User: The target is a gamma-glutamylcyclotransferase family protein from Oscillospiraceae.

Target sequence: MYVFVYGSLMRGYWNHPLLDNEKYAGAATVKGYGLYNVASYPGVVRREGVGVRGELYDVCERTLSVLDQLEDEGDMYIRRAVTAETDEGEAEAFIYVWNGSVREDDYVPLEKLPWKPLKERLERRGLR

The starting minibinder, 82 residues long: QSIEEEIEEEIEKTLPQNRDFMEALFENYGGGDSISKEEMLEILESHFLRRLEYHLRKLAEANGDDDDDEVEDLEEFFAFAQ

A model of the two together, with the target as the first chain:
């Protein structure tokens, strides 16, 4: 089953080892959602006319159960079904949708995605 | 109620979920073949910090301290604690 990830589960970030044994299925885009820095970590909510860039993985049910616990599914995030767009076509996938409010100032437009953690953004700007 | 007491209360709220995630992580990855001990500790630590940040932001909202300065201070703290 496919899961679309857009934050710390992506390659090079700290939760990615949870996916080391799962099949990478490529870079992907999910339309109809907007990405926000909901805290030091990202979340997506429905937003017409925009999209989210991330990565697609074919995961087993055991790994999906671990991801649900990581994301506190049913409280912090809600797992939803979406269509992900890849270079090889469309795929049905799960996405973790933020289950809270967002602020427009925290919005990250598609041209600045895939997501980067705040520490990486501050270091790139030389603010530290 | 002091800030220290409020923080301690929020930490206690996260303990059951932290234990549940830790148990799931060890059950599914505890064999060591796919995830190193160092990676496991980083995942557990970041999960704890993420949930703590979530609850402290909710506390700030409840106390009316959810203005931009308070929220940005929390984000910066947790970004560099990771």

What is the site like?

Expert: The target's helices present nonpolar P17, L18, V66 and L70 alongside polar R62 and Q69. Its loops add W14, Y41, M76 and the acidic D72 and D75, and a strand supplies W98. All structures and outcomes here are computed rather than measured, so they may be mistaken.

User: What does E42Y/R51T do as a first step on the binder?

Expert: Predicted binding is essentially unchanged, so the starting design remains the current lead. Tyrosine rests against target W14 as glutamate did. Threonine gives up arginine's salt bridge to target D72, while binder Q17 gains a hydrogen bond to that residue, which may compensate.

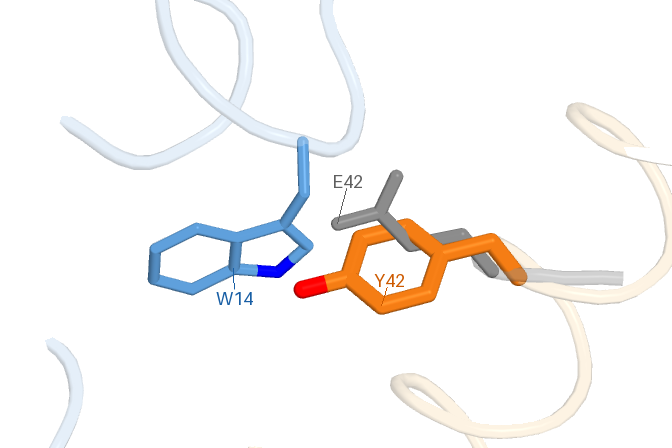
E42Y beside target W14, with the old side chain gray, the new one orange and the target blue. These views use one predicted model apiece and draw its polar contacts as dashes; the text follows the consensus of the predictions, so the two can differ.

User: And A24V/I43A/D68N/Q82V?

Expert: That ranks far worse. In the lead, binder I43 lies against target P17 and L18, binder D68 pairs with target R103, and binder Q82 meets target W14 and S40. The variant cannot be placed reliably, so its contacts are unknown. Shrinking isoleucine may leave a nonpolar gap, but no substitution is isolated.

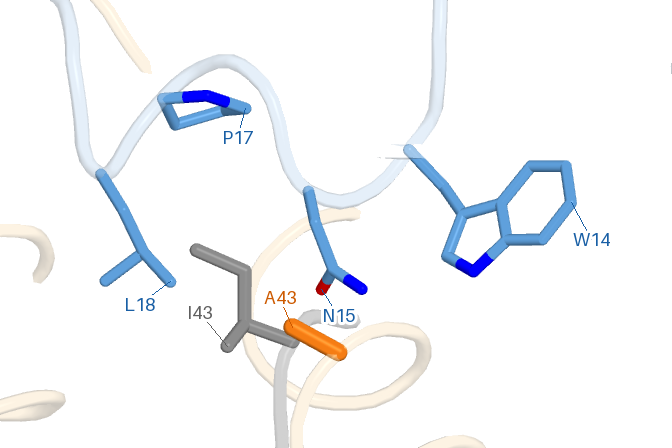
I43A with target W14, N15, P17 and L18.

User: How does A24L/S46N/R50M/R51V fare?

Expert: It outperforms the start in silico and becomes the current lead. Leucine settles against target V66 and Q69, which alanine only grazed, and asparagine keeps serine's contact with target W14. Methionine stays against target Y41, adds a backbone hydrogen bond to it and reaches target M76. The arginines' salt bridges to target E71 and D72 disappear. Better nonpolar coverage plausibly outweighs that loss, though the credit belongs to the whole set.

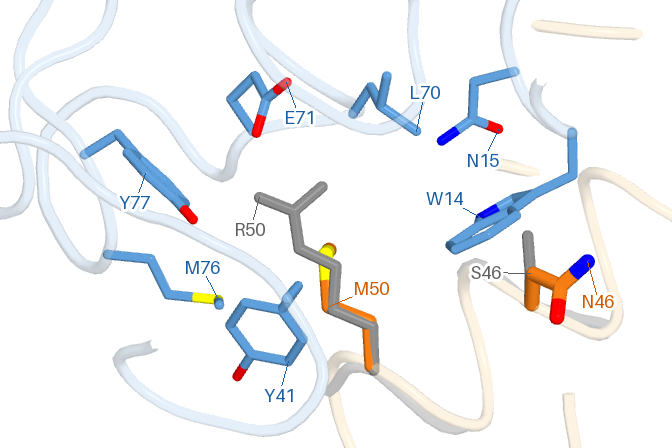
R50M and S46N among target residues including W14, Y41, E71 and M76.

User: What about L25E/S34H?

Expert: Predicted affinity falls sharply, and the lead stays. Histidine gains a hydrogen bond to target N21. Glutamate meets target Q69, whereas leucine brushed target L18 and V66. Meanwhile, binder F21 loses target L70, and binder L24 loses target V66 and Q69. A charge near this nonpolar patch may unsettle the binder's first helix.

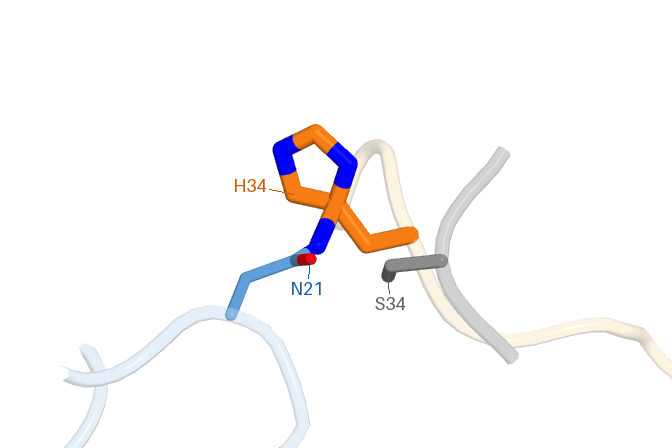
S34H with target N21.

User: What happens with F21Y/M50R?

Expert: It ranks worse and is dropped. Tyrosine retains phenylalanine's contacts with target Q69 and L70. Arginine regains the salt bridge to target E71 and hydrogen-bonds to target L70 and Y77, but lacks methionine's contact with target M76. Those polar bonds may not repay the cost of shedding water, although tyrosine's added hydroxyl could also be responsible.

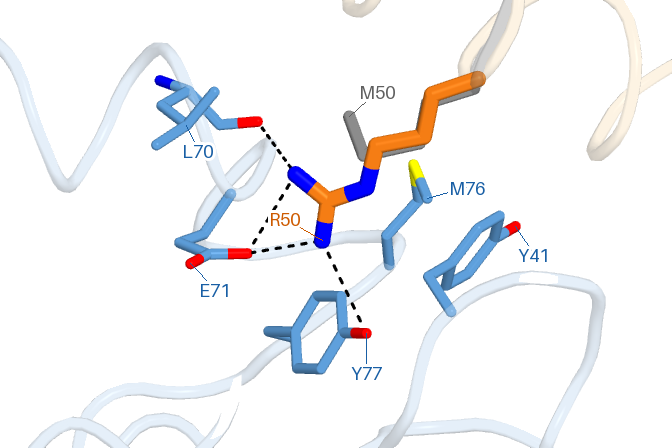
M50R with target Y41, L70, E71, M76 and Y77.

User: And D20H/F21H/D68I/Q82M?

Expert: Predicted binding is greatly reduced, so the lead stands. Neither histidine holds a stable target contact, whereas binder F21 lay against target Q69 and L70. Binder L24 also loses its contacts. Isoleucine stays marginal near target R103, and methionine lacks glutamine's hydrogen bond to target S40. A smaller, more polar ring at binder position 21 is one likely contributor.

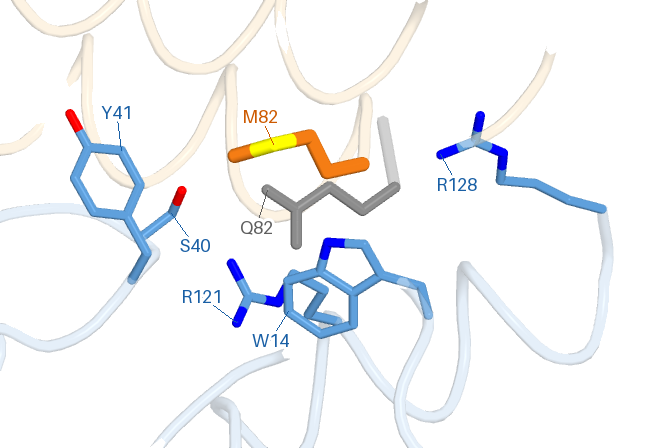
Q82M with target W14, S40, Y41, R121 and R128.

User: What does E75K/F78M give?

Expert: It ranks about level with the lead and is not kept. Lysine turns a like-charge encounter with target D106 into a salt bridge, but sits near the positive target R103, so attraction and repulsion may cancel. Methionine, like phenylalanine, only skims target S40.

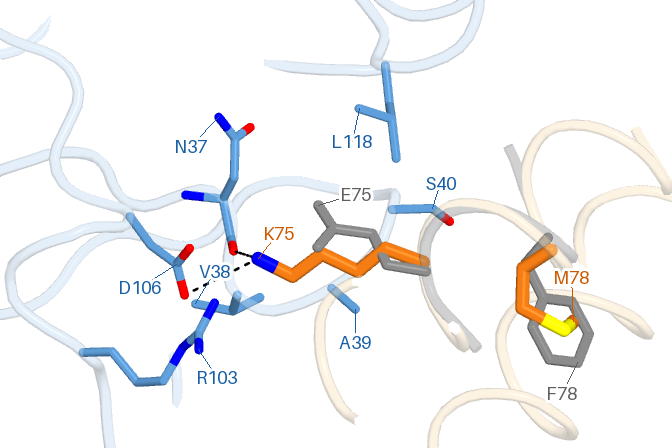
E75K and F78M with target residues including A39, S40, R103 and D106.

User: How about P16E/E76D?

Expert: Predicted affinity rises, making this the current lead. Neither new residue has a lasting target contact; previously, proline had none and binder E76 only grazed target L118. Elsewhere, binder H47 gains hydrogen bonds to the backbone of target Q69 and L70, and binder E27's backbone bonds to target R62. Replacing proline could regularize the first helix, but contacts at the substituted positions do not explain the gain.

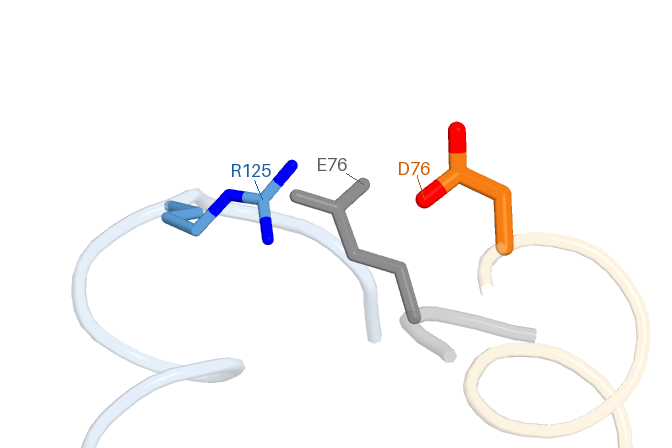
E76D with target R125.

User: What comes of F21L/E75V?

Expert: This step underperforms heavily in silico and is discarded. The binder shifts, with leucine lying against target L18 and V66 instead of phenylalanine's partners, target Q69 and L70, though its backbone bonds to Q69. Valine just reaches target R124, where glutamate had no stable partner. The phenyl ring may help set the helix's position.

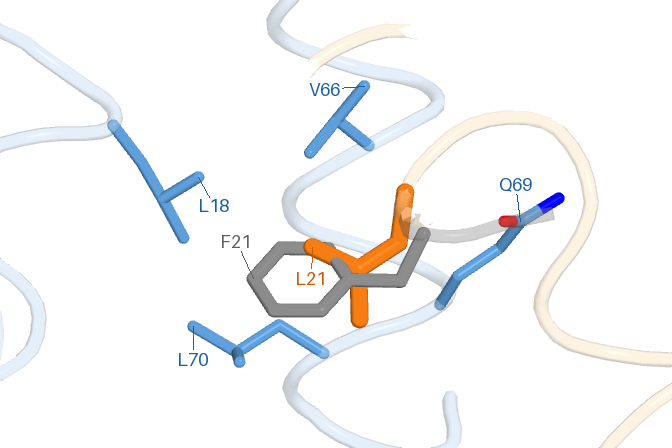
F21L with target L18, V66, Q69 and L70, the old binder overlaid on the new pose.

User: And L25K/Y29F/I43V/D76H?

Expert: It ranks far below the lead, with no dependable binding arrangement. In the lead, binder L25, Y29 and I43 gather around target L18, while binder D76 makes no stable contact. Adding a charge, removing a hydroxyl and shortening a side chain in one cluster may be too disruptive, but their shares cannot be separated.

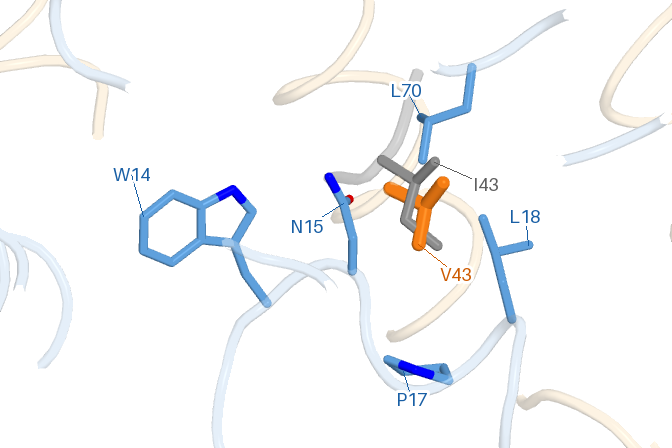
I43V with target W14, N15, P17, L18 and L70.

User: What does L25M/E27R/E39R/D76E do?

Expert: Predicted binding is reduced, and the lead holds. Methionine engages target L18 more fully than leucine, but the binder shifts, position 27 loses its backbone bond to target R62, and binder Y54 and H55 lose contacts with target D75. Binder position 39 still meets target P17, and position 76 remains unengaged. A closer local fit can accompany losses elsewhere.

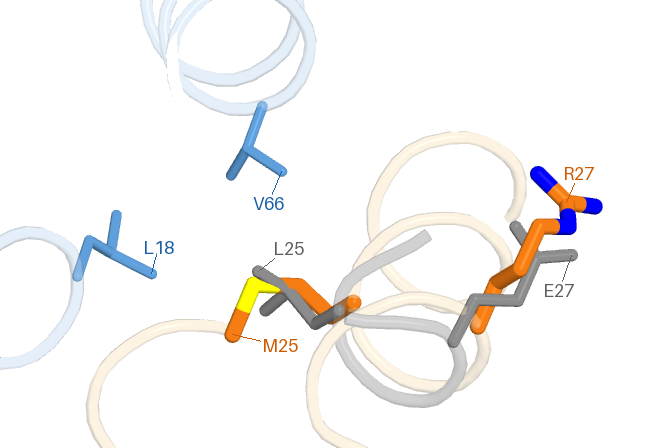
L25M and E27R with target L18 and V66.

User: How does L25F/I35W compare?

Expert: It ranks much worse and is set aside. Phenylalanine leans more fully on target L18, and tryptophan keeps isoleucine's contacts with target P17 and L18. However, binder Y29 loses both its hydrogen bond and its packing with L18, suggesting that the larger rings crowd it out.

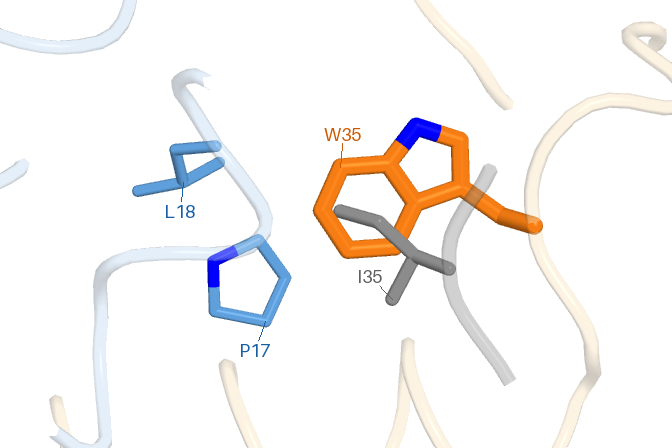
I35W with target P17 and L18.

User: What about Y29F/V51F?

Expert: Predicted affinity falls, so neither is kept. Binder F29 still covers target L18 and V66 but lacks the hydroxyl that bonded to L18's backbone. Binder F51 presses on target D72 and M76, which valine only brushed, while binder Q17 loses its bond to D72. Either the missing hydroxyl or the added bulk could account for this.

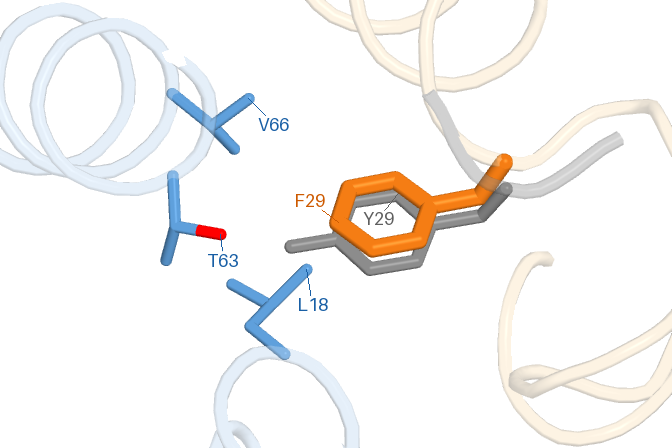
Y29F with target L18, T63 and V66.

User: And L25N/S34P?

Expert: The pair underperforms the lead by a wide margin in silico. Asparagine contacts target V66 in a shifted pose, proline loses serine's faint contact with target D20 and N21, and binder N28 lets go of target R62 and V66. Lost nonpolar support or a stiffened loop may be the cause.

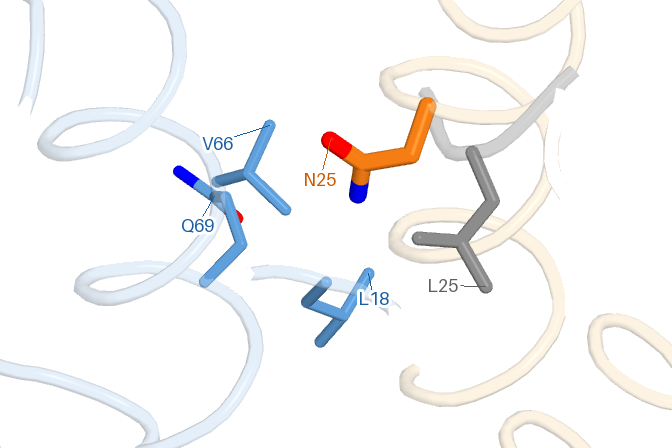
L25N with target L18, V66 and Q69.

User: What happens with I35R/F80W?

Expert: It ranks worse, leaving the lead in place. Arginine abandons isoleucine's contacts with target P17 and L18, probably because a charged chain suits that nonpolar surface poorly. Tryptophan adds only a glancing contact with target R124, where phenylalanine had none.

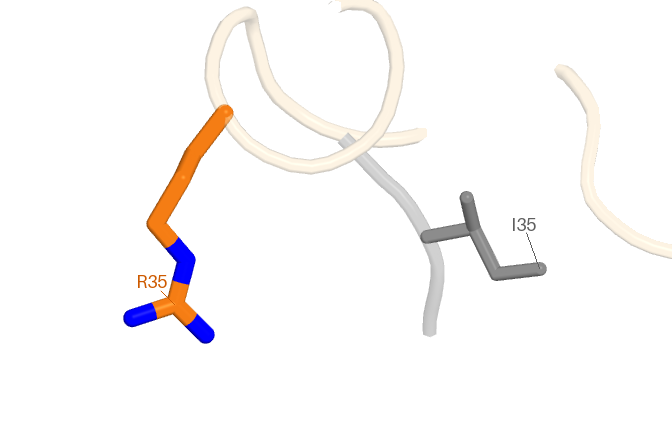
I35R with the old binder overlaid on the new pose and no target residue near enough to draw.

User: How does L25V/I43W/V51M/E75Q fare?

Expert: Predicted binding is strongly reduced, and the set is dropped. Tryptophan keeps isoleucine's contact with target L18, but binder I35 loses its own, and valine lacks leucine's light contacts. Methionine engages target D72 and M76 as binder Q17 loses its bond to D72; binder position 75 stays unengaged. Crowding around target L18 is a plausible contributor.

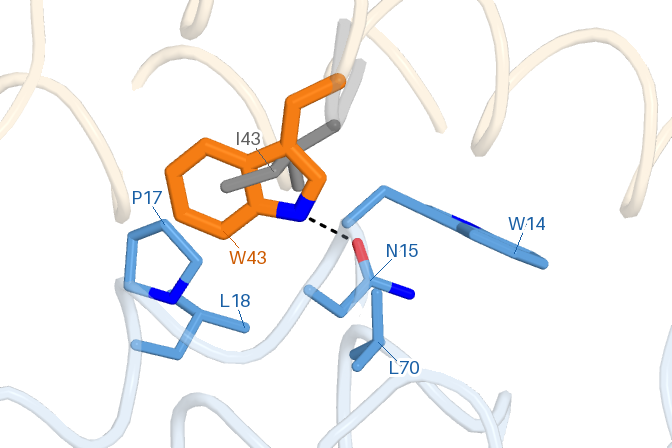
I43W with target W14, N15, P17, L18 and L70.

User: Which design ranks best overall?

Expert: The one carrying A24L/S46N/R50M/R51V and P16E/E76D. It ranks better than the start, and its interface is predicted with confidence.

Its sequence: QSIEEEIEEEIEKTLEQNRDFMELLFENYGGGDSISKEEMLEILENHFLMVLEYHLRKLAEANGDDDDDEVEDLEDFFAFAQ

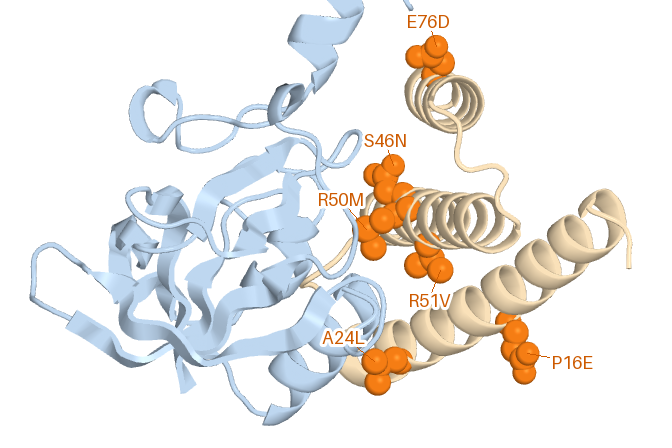
The whole final complex, with the target pale blue, the binder pale orange and side chains that differ from the start as orange spheres.

User: What does this target want from a binder?

Expert: The predictions favor closely fitted nonpolar side chains bordered by hydrogen bonds, though every step combines substitutions, so individual preferences are inferences. On the binder's first helix, they favor phenylalanine at 21 and leucine at 24 over target V66, Q69 and L70. Around target P17 and L18, they favor binder isoleucines at 35 and 43, plus tyrosine at 29 for both its ring and its hydroxyl. Binder L25 makes little direct contact, yet every variant replacing it ranks worse.

On the second helix, the favored design has methionine at 50 against target Y41 and M76, a compact valine at 51, and tyrosine at 54 against target M76 and W98. Binder Q17, N28, H47, H55 and R57 supply hydrogen bonds, though these and Y54 are never varied. The third helix makes no stable contact in the final model.

The predictions argue against charged or polar replacements at binder positions 21, 25 and 35, bulky rings at 25, 35, 43 and 51, shrinking position 43, and giving up nonpolar coverage for a salt bridge.